The target is a flavin reductase like domain-containing protein from Acidobacteriota.

Target sequence: MPTSSLSSSEFRKALGHFTTGVTVVTVEREPGKIHGMTANSFTSVSLDPMLILVCVDHRAIMYPLLQKKKQFGVSVLKHNQQAISEYFAKKEHNAEAEQRLGIHFRQTANGARVVEGTLLQMGCKVIASHVAGDHTIFVGEVEAAEMEEGEPLLYFRGEYRKIAHHS

Starting antibody Fv, numbered sequentially along each chain: VH: EVQLVESGGGLVQPKGSLKLSCATSGFDLEYDYMHWVRQAPGKDLEWVARINSEHYNYATYYAASVKDRITISRDDSQSMLYLEMNSLRSEDTAMYYCVREVEIFRIPVFEFWGQGTTLTVSS VL: EIQMTQTTSSLSASLGDRVTISCRASQDIYNELNWYQQQPDGAVKLLIYYAHRLNSGVPSRFSGSGSGTDYSLTITNLEQEDIATYFCQQSDSDPATFGGGTKLEIK

Folding the sequences together gives this model.
């Protein structure tokens, strides 16, 4: 394989020029015990059937959970929920921190767990997965969705951003 | 409550051998990359070795200064990381740190460090 | 491998002061620059990652800045507990490399 002169750091910085929203992917690993992971590698795939994807690093705790559980939630964060993003960006979580941050989960109509009070909550089932280098692409069929009023939390060049409100 | 506790340091003779241990708790070791980093008295921190997770077949990487004398290994079932050192030299005298690499929103970071264990090679 | 340089090896300052510690990389590291605090007993703690992001549990009087090859750590309202040695580290390329450290003392 040809060796690229592009470093991983340079590639991450380059990819940051594509502005995204921010999501939290959630799985109920045991009854009442929900694991969440901040992700911006989310996109829509299909309207019929209704499909989305998330790309999950093989080093993430979420990876074996999605392989086993086949059901997950996706919660799109609002502009004032940066602290929730930072919390789920780390591997270790605890109930005291979740309570302090006001993180509460609810169940979708299809039984998936999602973060309450977010801009968009989707309950999904895994229908396919594709290994792609150091990540796996999980294709999810959307079985439930709820939308809320508000504005998104954005991610641009490694920084959290908000929609501007002036001409 | 992630904890990393090194042990097995002490005084050894030149050309001797020593095996350092790191007991881990508060996380599932099997998913993580682990490192050893050392600091000789009055010197800079120096990365020594990395061992990847099971998914990556426990691939190992070594600093040029220690290659062929050092072996990093792990036992995920016992939550242990090891550094076996052979043919010890006076320049191996240092504080040795066990380090967990985490990703924080896709950025790899040495977030968790043990307290260190001291290896002294007698002169 | 990438060389990291902290030209100031020690600093003396008074409680309440603002201090700035500099770090230079031998090439662009694309903000993959971390700052660590090493206590006198040898314990190491992450302060700043990705040049400017504050690690959880770290006081907001710590901040990071810079880009390209030139980076800085700033401490405001210097407190007694800030007596330590401060290291920068790049994670752009293997192997990870560290600056020589800046020892901060309170006069």
């Amino acid at each position: 394989m040809p060796t690229s002169s592009l470093s991983s750091s340079e590639f991450r910085k380059a990819l940051g020029h594509f502005t995204t929203g921010v999501t939290v992917v959630t799985v109920e690993r045991e009854p009442g015990k929900i694991h969440g992971m901040t992700a911006n590698s989310f996109t829509s795939v299909s309207l019929d059937p209704m499909l989305i994807l998330v790309c999950v690093d093989h080093r993430a705790i979420m990876y074996p959970l999605l392989q086993k559980k086949k059901q997950f939630g996706v919660s799109v964060l609002k502009h004032n929920q940066q602290a929730i993003s930072e919390y789920f960006a780390k591997k270790e979580h605890n109930a005291e921190a979740e309570q302090r941050l006001g993180i509460h989960f609810r169940q979708t109509a299809n039984g998936a767990r999602v973060v309450e009070g977010t801009l968009l909550q989707m309950g999904c089932k895994v229908i396919a997965s594709h290994v792609a280098g150091d990540h796996t692409i999980f294709v999810g069929e959307v079985e439930a969705a709820e939308m809320e009023e508000g504005e998104p939390l954005l991610y641009f060049r490694g920084e959290y951003r908000k929609i501007a409100h002036h001409s | 409550e992630v904890q990393l506790v090194e042990s097995g340091g002490g005084l050894v003779q030149p050309k001797g051998s020593l095996k350092l241990s790191c007991a881990t708790s508060g996380f599932d070791l099997e998913y993580d990359y682990m490192h050893w980093v050392r600091q000789a008295p009055g010197k800079d921190l120096e990365w020594v070795a990395r061992i990847n997770s099971e998914h990556y077949n426990y691939a190992t990487y070594y600093a040029a200064s220690v290659k062929d004398r050092i072996t990093i290994s792990r036992d995920d079932s016992q939550s242990m990381l090891y550094l076996e050192m052979n043919s010890l030299r006076s320049e191996d005298t240092a504080m040795y740190y066990c380090v967990r690499e985490v990703e924080i929103f896709r950025i790899p970071v040495f977030e968790f460090w043990g307290q260190g264990t001291t290896l002294t090679v007698s002169s | 491998e990438i060389q990291m340089t902290q030209t100031t090896s020690s600093l003396s300052a008074s409680l309440g002061d603002r201090v700035t510690i500099s770090c230079r990389a031998s090439q662009d590291i694309y903000n993959e620059l971390n700052w660590y605090q090493q206590q006198p007993d040898g314990a190491v703690k992450l302060l700043i990652y990705y040049a400017h992001r504050l690690n959880s549990g770290v006081p907001s009087r710590f901040s990071g800045s810079g880009s390209g090859t030139d980076y800085s750590l700033t401490i405001t309202n210097l407190e007694q507990e800030d007596i330590a040695t401060y290291f920068c580290q790049q994670s752009d390329s293997d192997p990870a490399t560290f600056g020589g450290g800046t020892k901060l003392e309170i006069k």

All structures and outcomes here are computed predictions, with no experimental check.

Introduced into the starting antibody, VH E101D is a predicted improvement for binding. Both acids form a salt bridge with target R59, but the aspartate variant adds a backbone hydrogen bond to it. The shorter side chain may let CDR-H3 settle closer without giving up the charge pair. This variant becomes the template, the design that receives further substitutions.

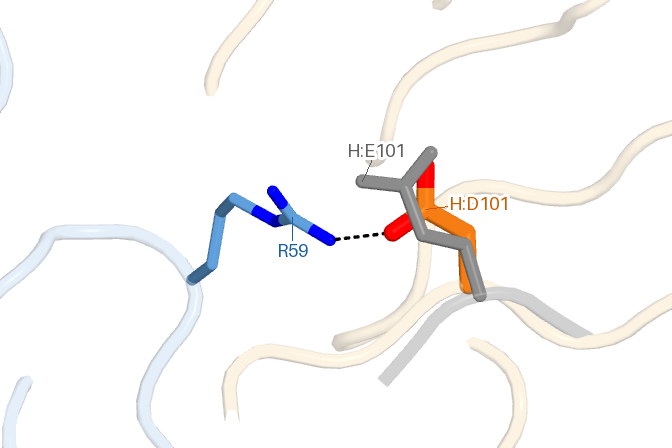
VH E101D beside target R59, with the old side chain in gray, the new one in orange and the target in blue. In every panel, a dashed line is a polar contact in that particular model; some don't hold up in repeat predictions, and the text doesn't count them.

Relative to the template, VL N55E makes an equivalent binder in the model. In CDR-L2, a hydrogen bond to target K90 becomes a salt bridge, while VL R53 stops resting against target Y155. The changes may offset each other, and the template stays as it is.

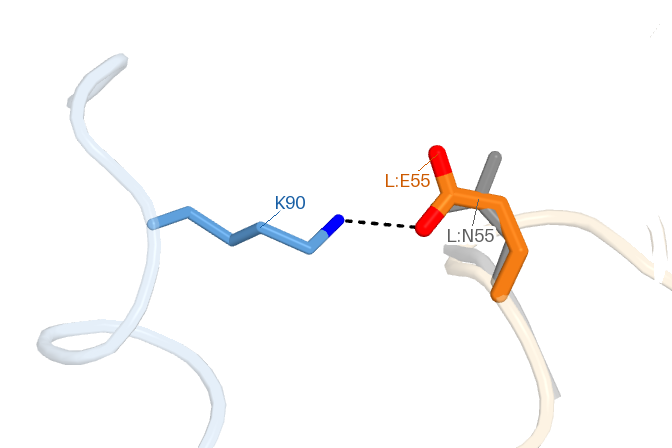
VL N55E next to target K90.

Predicted binding after VH E111W is far worse than the template's. The CDR-H3 glutamate pairs with target K90, though it lies uncomfortably near target E92. Tryptophan removes that repulsion but can only lean against the lysine, and VH F105 loses touch with target Y160. New contacts elsewhere apparently cannot make up for the missing salt bridge and the added bulk.

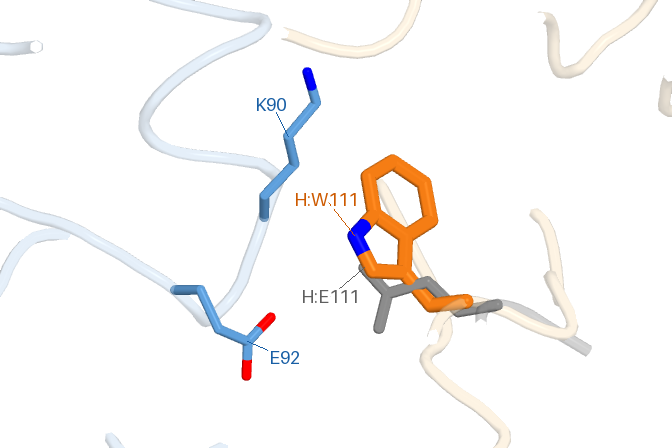
VH E111W with target K90 and E92.

VH R100H/R106P with VL S56W is predicted to impair binding severely. In CDR-H3, histidine gives up the salt bridge from VH R100 to target E92, and proline gives up the hydrogen bond from VH R106 to target N40. The CDR-L2 tryptophan gains contact with target K90 and A97, but VH F105 slips from target A39 and Y160. Lost polar contacts are a plausible cause, though no single substitution can be blamed.

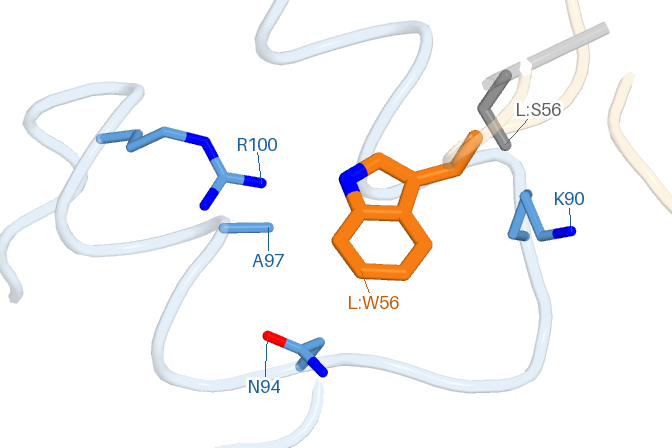
VL S56W among target K90, N94 and A97.

Introduced together, VH F105N/E111D and VL N55F are a large predicted setback. In the template, VH F105 at the tip of CDR-H3 nestles among target T38, A39, N40, Y155 and Y160, while VH E111 and VL N55 both engage target K90. The variant alters both patches at once, and the model cannot place it reliably, so its contacts are unknown.

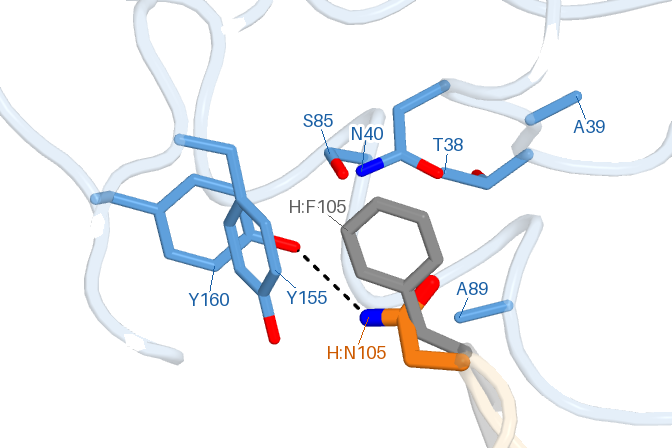
VH F105N shown with target T38, A39, N40, Y155 and Y160.

VH F105W/P108Y with VL E32Q makes a poorer predicted binder than the template. Tryptophan reaches target V22 but loses N40 and Y160. The tyrosine leaves the proline's partner, target R12, to hydrogen-bond with D57 and lie against R59, and VH E103 loses its salt bridge to that arginine. In CDR-L1, glutamine cannot keep the salt bridge to target R12. The larger rings may not repay these lost charge pairs.

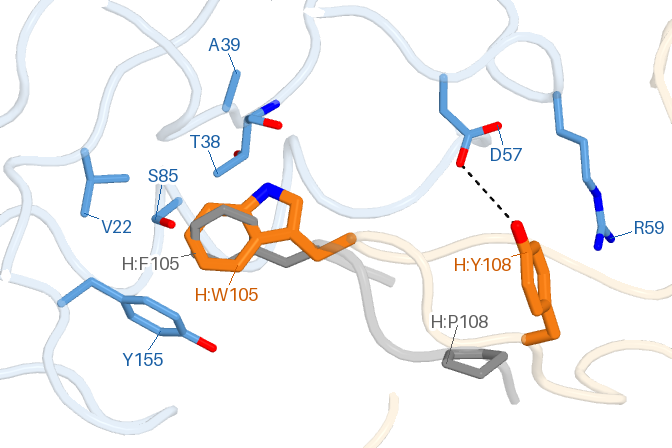
VH F105W/P108Y near target V22, T38, D57, R59 and Y155.

Modelled binding after VH R100Y is far worse than the template's, and no dependable bound arrangement emerges. The arginine sits near the like charge of target K91 but forms a salt bridge with target E92. Since the histidine-containing variant also fares badly, that pairing may matter more than the repulsion, although the arginine could also support the loop's shape.

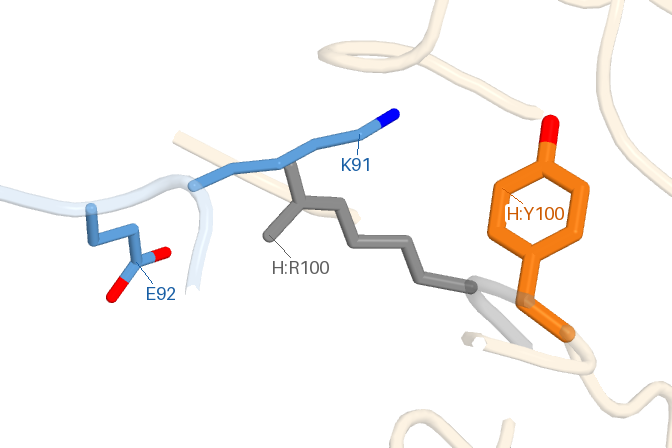
VH R100Y with target K91 and E92.

VH R106E is predicted to improve binding. The arginine's hydrogen bond to target N40 gives way to one with H135 and a backbone hydrogen bond to R12, while VH P108 moves off R12. An acid may suit a loop flanked by target R12 and R59, even with target D57 close by. The new bonds alone are an incomplete explanation, because arginine makes similar ones in the VH E111W variant. VH R106E joins E101D in the template.

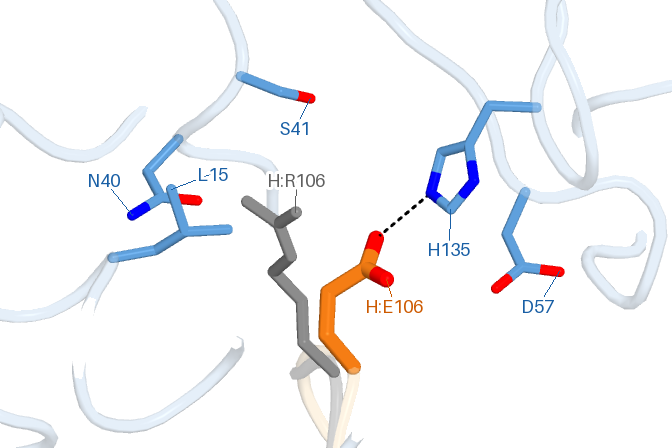
VH R106E among target N40, D57 and H135.

Introduced into this template, VH Y31N/Y56E/F105V is a major predicted setback. In CDR-H1, asparagine only grazes target I61 and P64, where tyrosine fits snugly. In CDR-H2, glutamate finds no lasting partner in place of the ring's contact with target H58. Valine touches target A89 and Y155 but misses the rest of the phenylalanine's pocket. Each substitution removes an aromatic ring, so the cost may be shared.

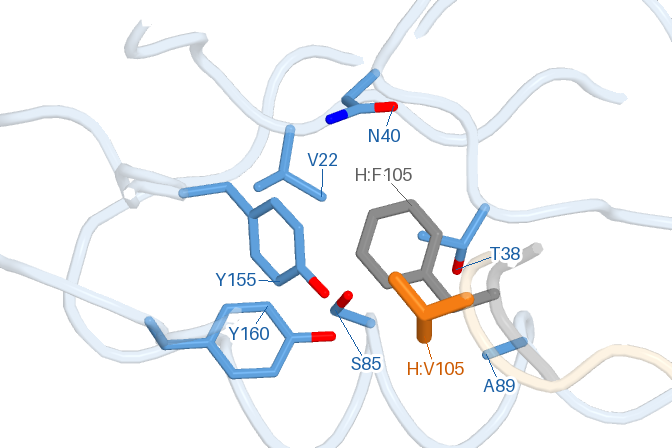
VH F105V with target T38, N40, A89, Y155 and Y160.

Relative to the template, VH F105Y makes a poorer binder in the prediction. Tyrosine hydrogen-bonds to target Y160 and touches A89, but loses T38, A39, N40 and Y155. CDR-L2 also loosens against target Y155 and E159. With only a hydroxyl added, the likely lesson is that this pocket has no good place for it, and the ring shifts as a result.

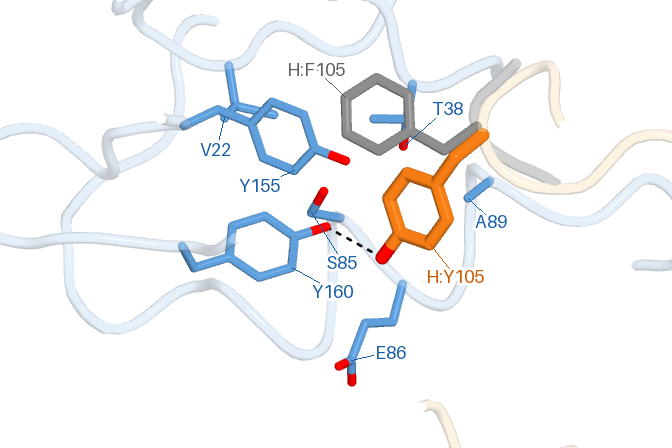
VH F105Y near target T38, A89, Y155 and Y160.

Computed binding after VH D28E/P108T with VL Y30M is worse than the template's. The longer CDR-H1 acid gains a salt bridge to target R29, and threonine, like the proline it replaces, is marginal to the interface. Methionine keeps the tyrosine's partners, target S9, E10 and K13, yet VL E32 and D92 both lose contacts with S9. That loosening could be the cause, but the substitutions cannot be separated.

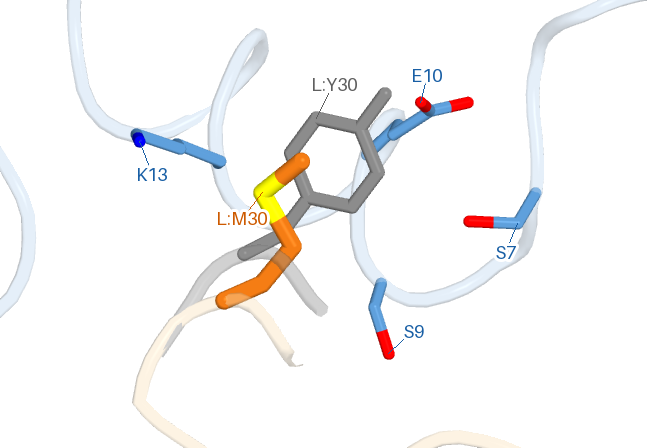
VL Y30M beside target S7, S9, E10 and K13.

VH Y31W/D32E/I104N is expected to impair binding substantially. Tryptophan keeps target P64 but exchanges I61 for Y63, and glutamate preserves the salt bridge to target K91. In CDR-H3, asparagine merely brushes target A89 and K90, where isoleucine offers a close nonpolar fit. VH F105 also loses target Y160. The isoleucine's removal is a reasonable suspect, although the bulkier CDR-H1 may contribute.

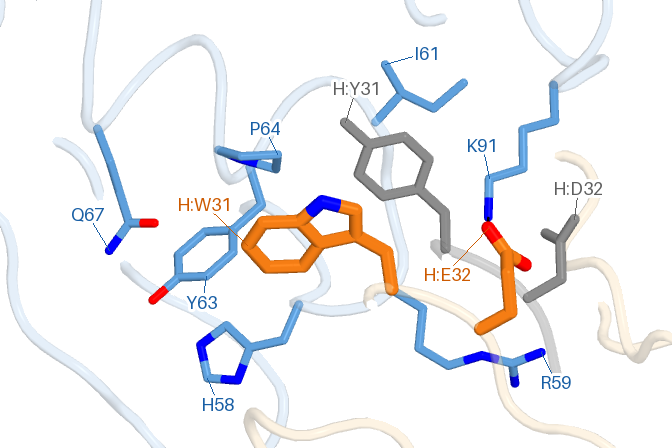
VH Y31W/D32E with target I61, Y63, P64 and K91.

Introduced into the template that now carries VH R106E, VL N55E is again a neutral change for predicted binding. The hydrogen bond to target K90 becomes a salt bridge, this time with no loss elsewhere. The lysine already pairs with VH E111, so another acid may have little to add. The template is unchanged.

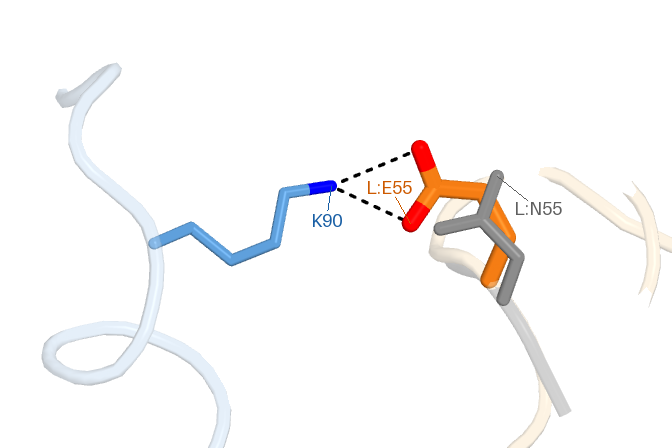
VL N55E alongside target K90.

Relative to the template, VH D28E/Y31F with VL N55E makes a better predicted binder. VH E28 forms a salt bridge with target R29, which aspartate hardly reaches. Phenylalanine keeps the contacts with target I61 and P64, a nonpolar patch that seems not to need a hydroxyl. VL E55 pairs with target K90. Because that change makes little difference on its own, the gain likely involves the VH substitutions, but neither is isolated. All three are kept.

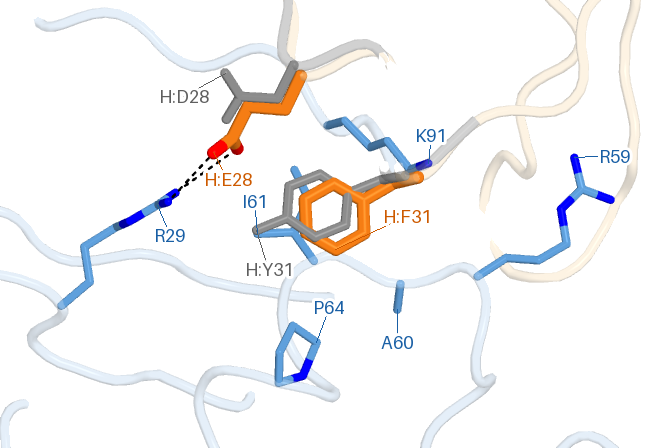
VH D28E/Y31F near target R29, I61 and P64.

The best design overall therefore carries VH D28E/Y31F/E101D/R106E and VL N55E. It is predicted to bind far better than the starting antibody, with a confidently modelled interface.

Final sequence: VH: EVQLVESGGGLVQPKGSLKLSCATSGFELEFDYMHWVRQAPGKDLEWVARINSEHYNYATYYAASVKDRITISRDDSQSMLYLEMNSLRSEDTAMYYCVRDVEIFEIPVFEFWGQGTTLTVSS VL: EIQMTQTTSSLSASLGDRVTISCRASQDIYNELNWYQQQPDGAVKLLIYYAHRLESGVPSRFSGSGSGTDYSLTITNLEQEDIATYFCQQSDSDPATFGGGTKLEIK

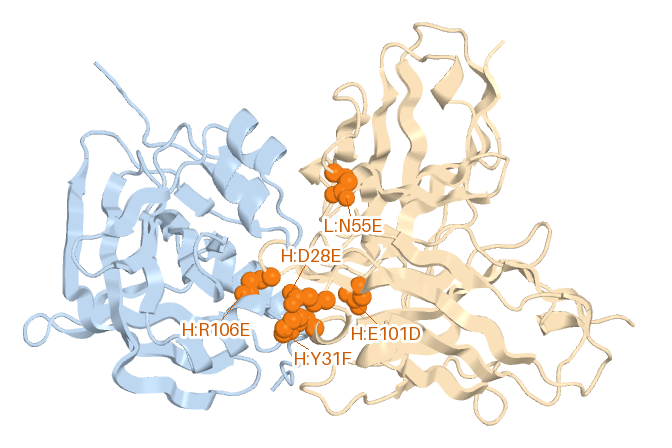
The final complex, with the target in pale blue, the antibody in pale orange and the changed side chains as orange spheres.

For this target, the predictions favor a nonpolar CDR-H3 tip surrounded by charge pairs. Phenylalanine suits VH 105, in the pocket around target T38, A39, Y155 and Y160, and every variant that replaces it fares worse. Isoleucine at VH 104 and a modest aromatic ring at VH 31 cover nearby nonpolar surfaces, though that evidence comes from combined substitutions.

Acids suit the target's many basic residues: VH D101 and E103 at R59, VH E111 at K90, VH E106 near R12 and H135, and, less certainly, VH E28 at R29, VH D32 at K91 and VL E32 at R12. VH 100 is best left as arginine, facing target E92, while VL 55 accepts asparagine or glutamate. The predictions argue against trading established salt bridges for aromatic bulk, or making the CDR-H3 tip smaller or more polar.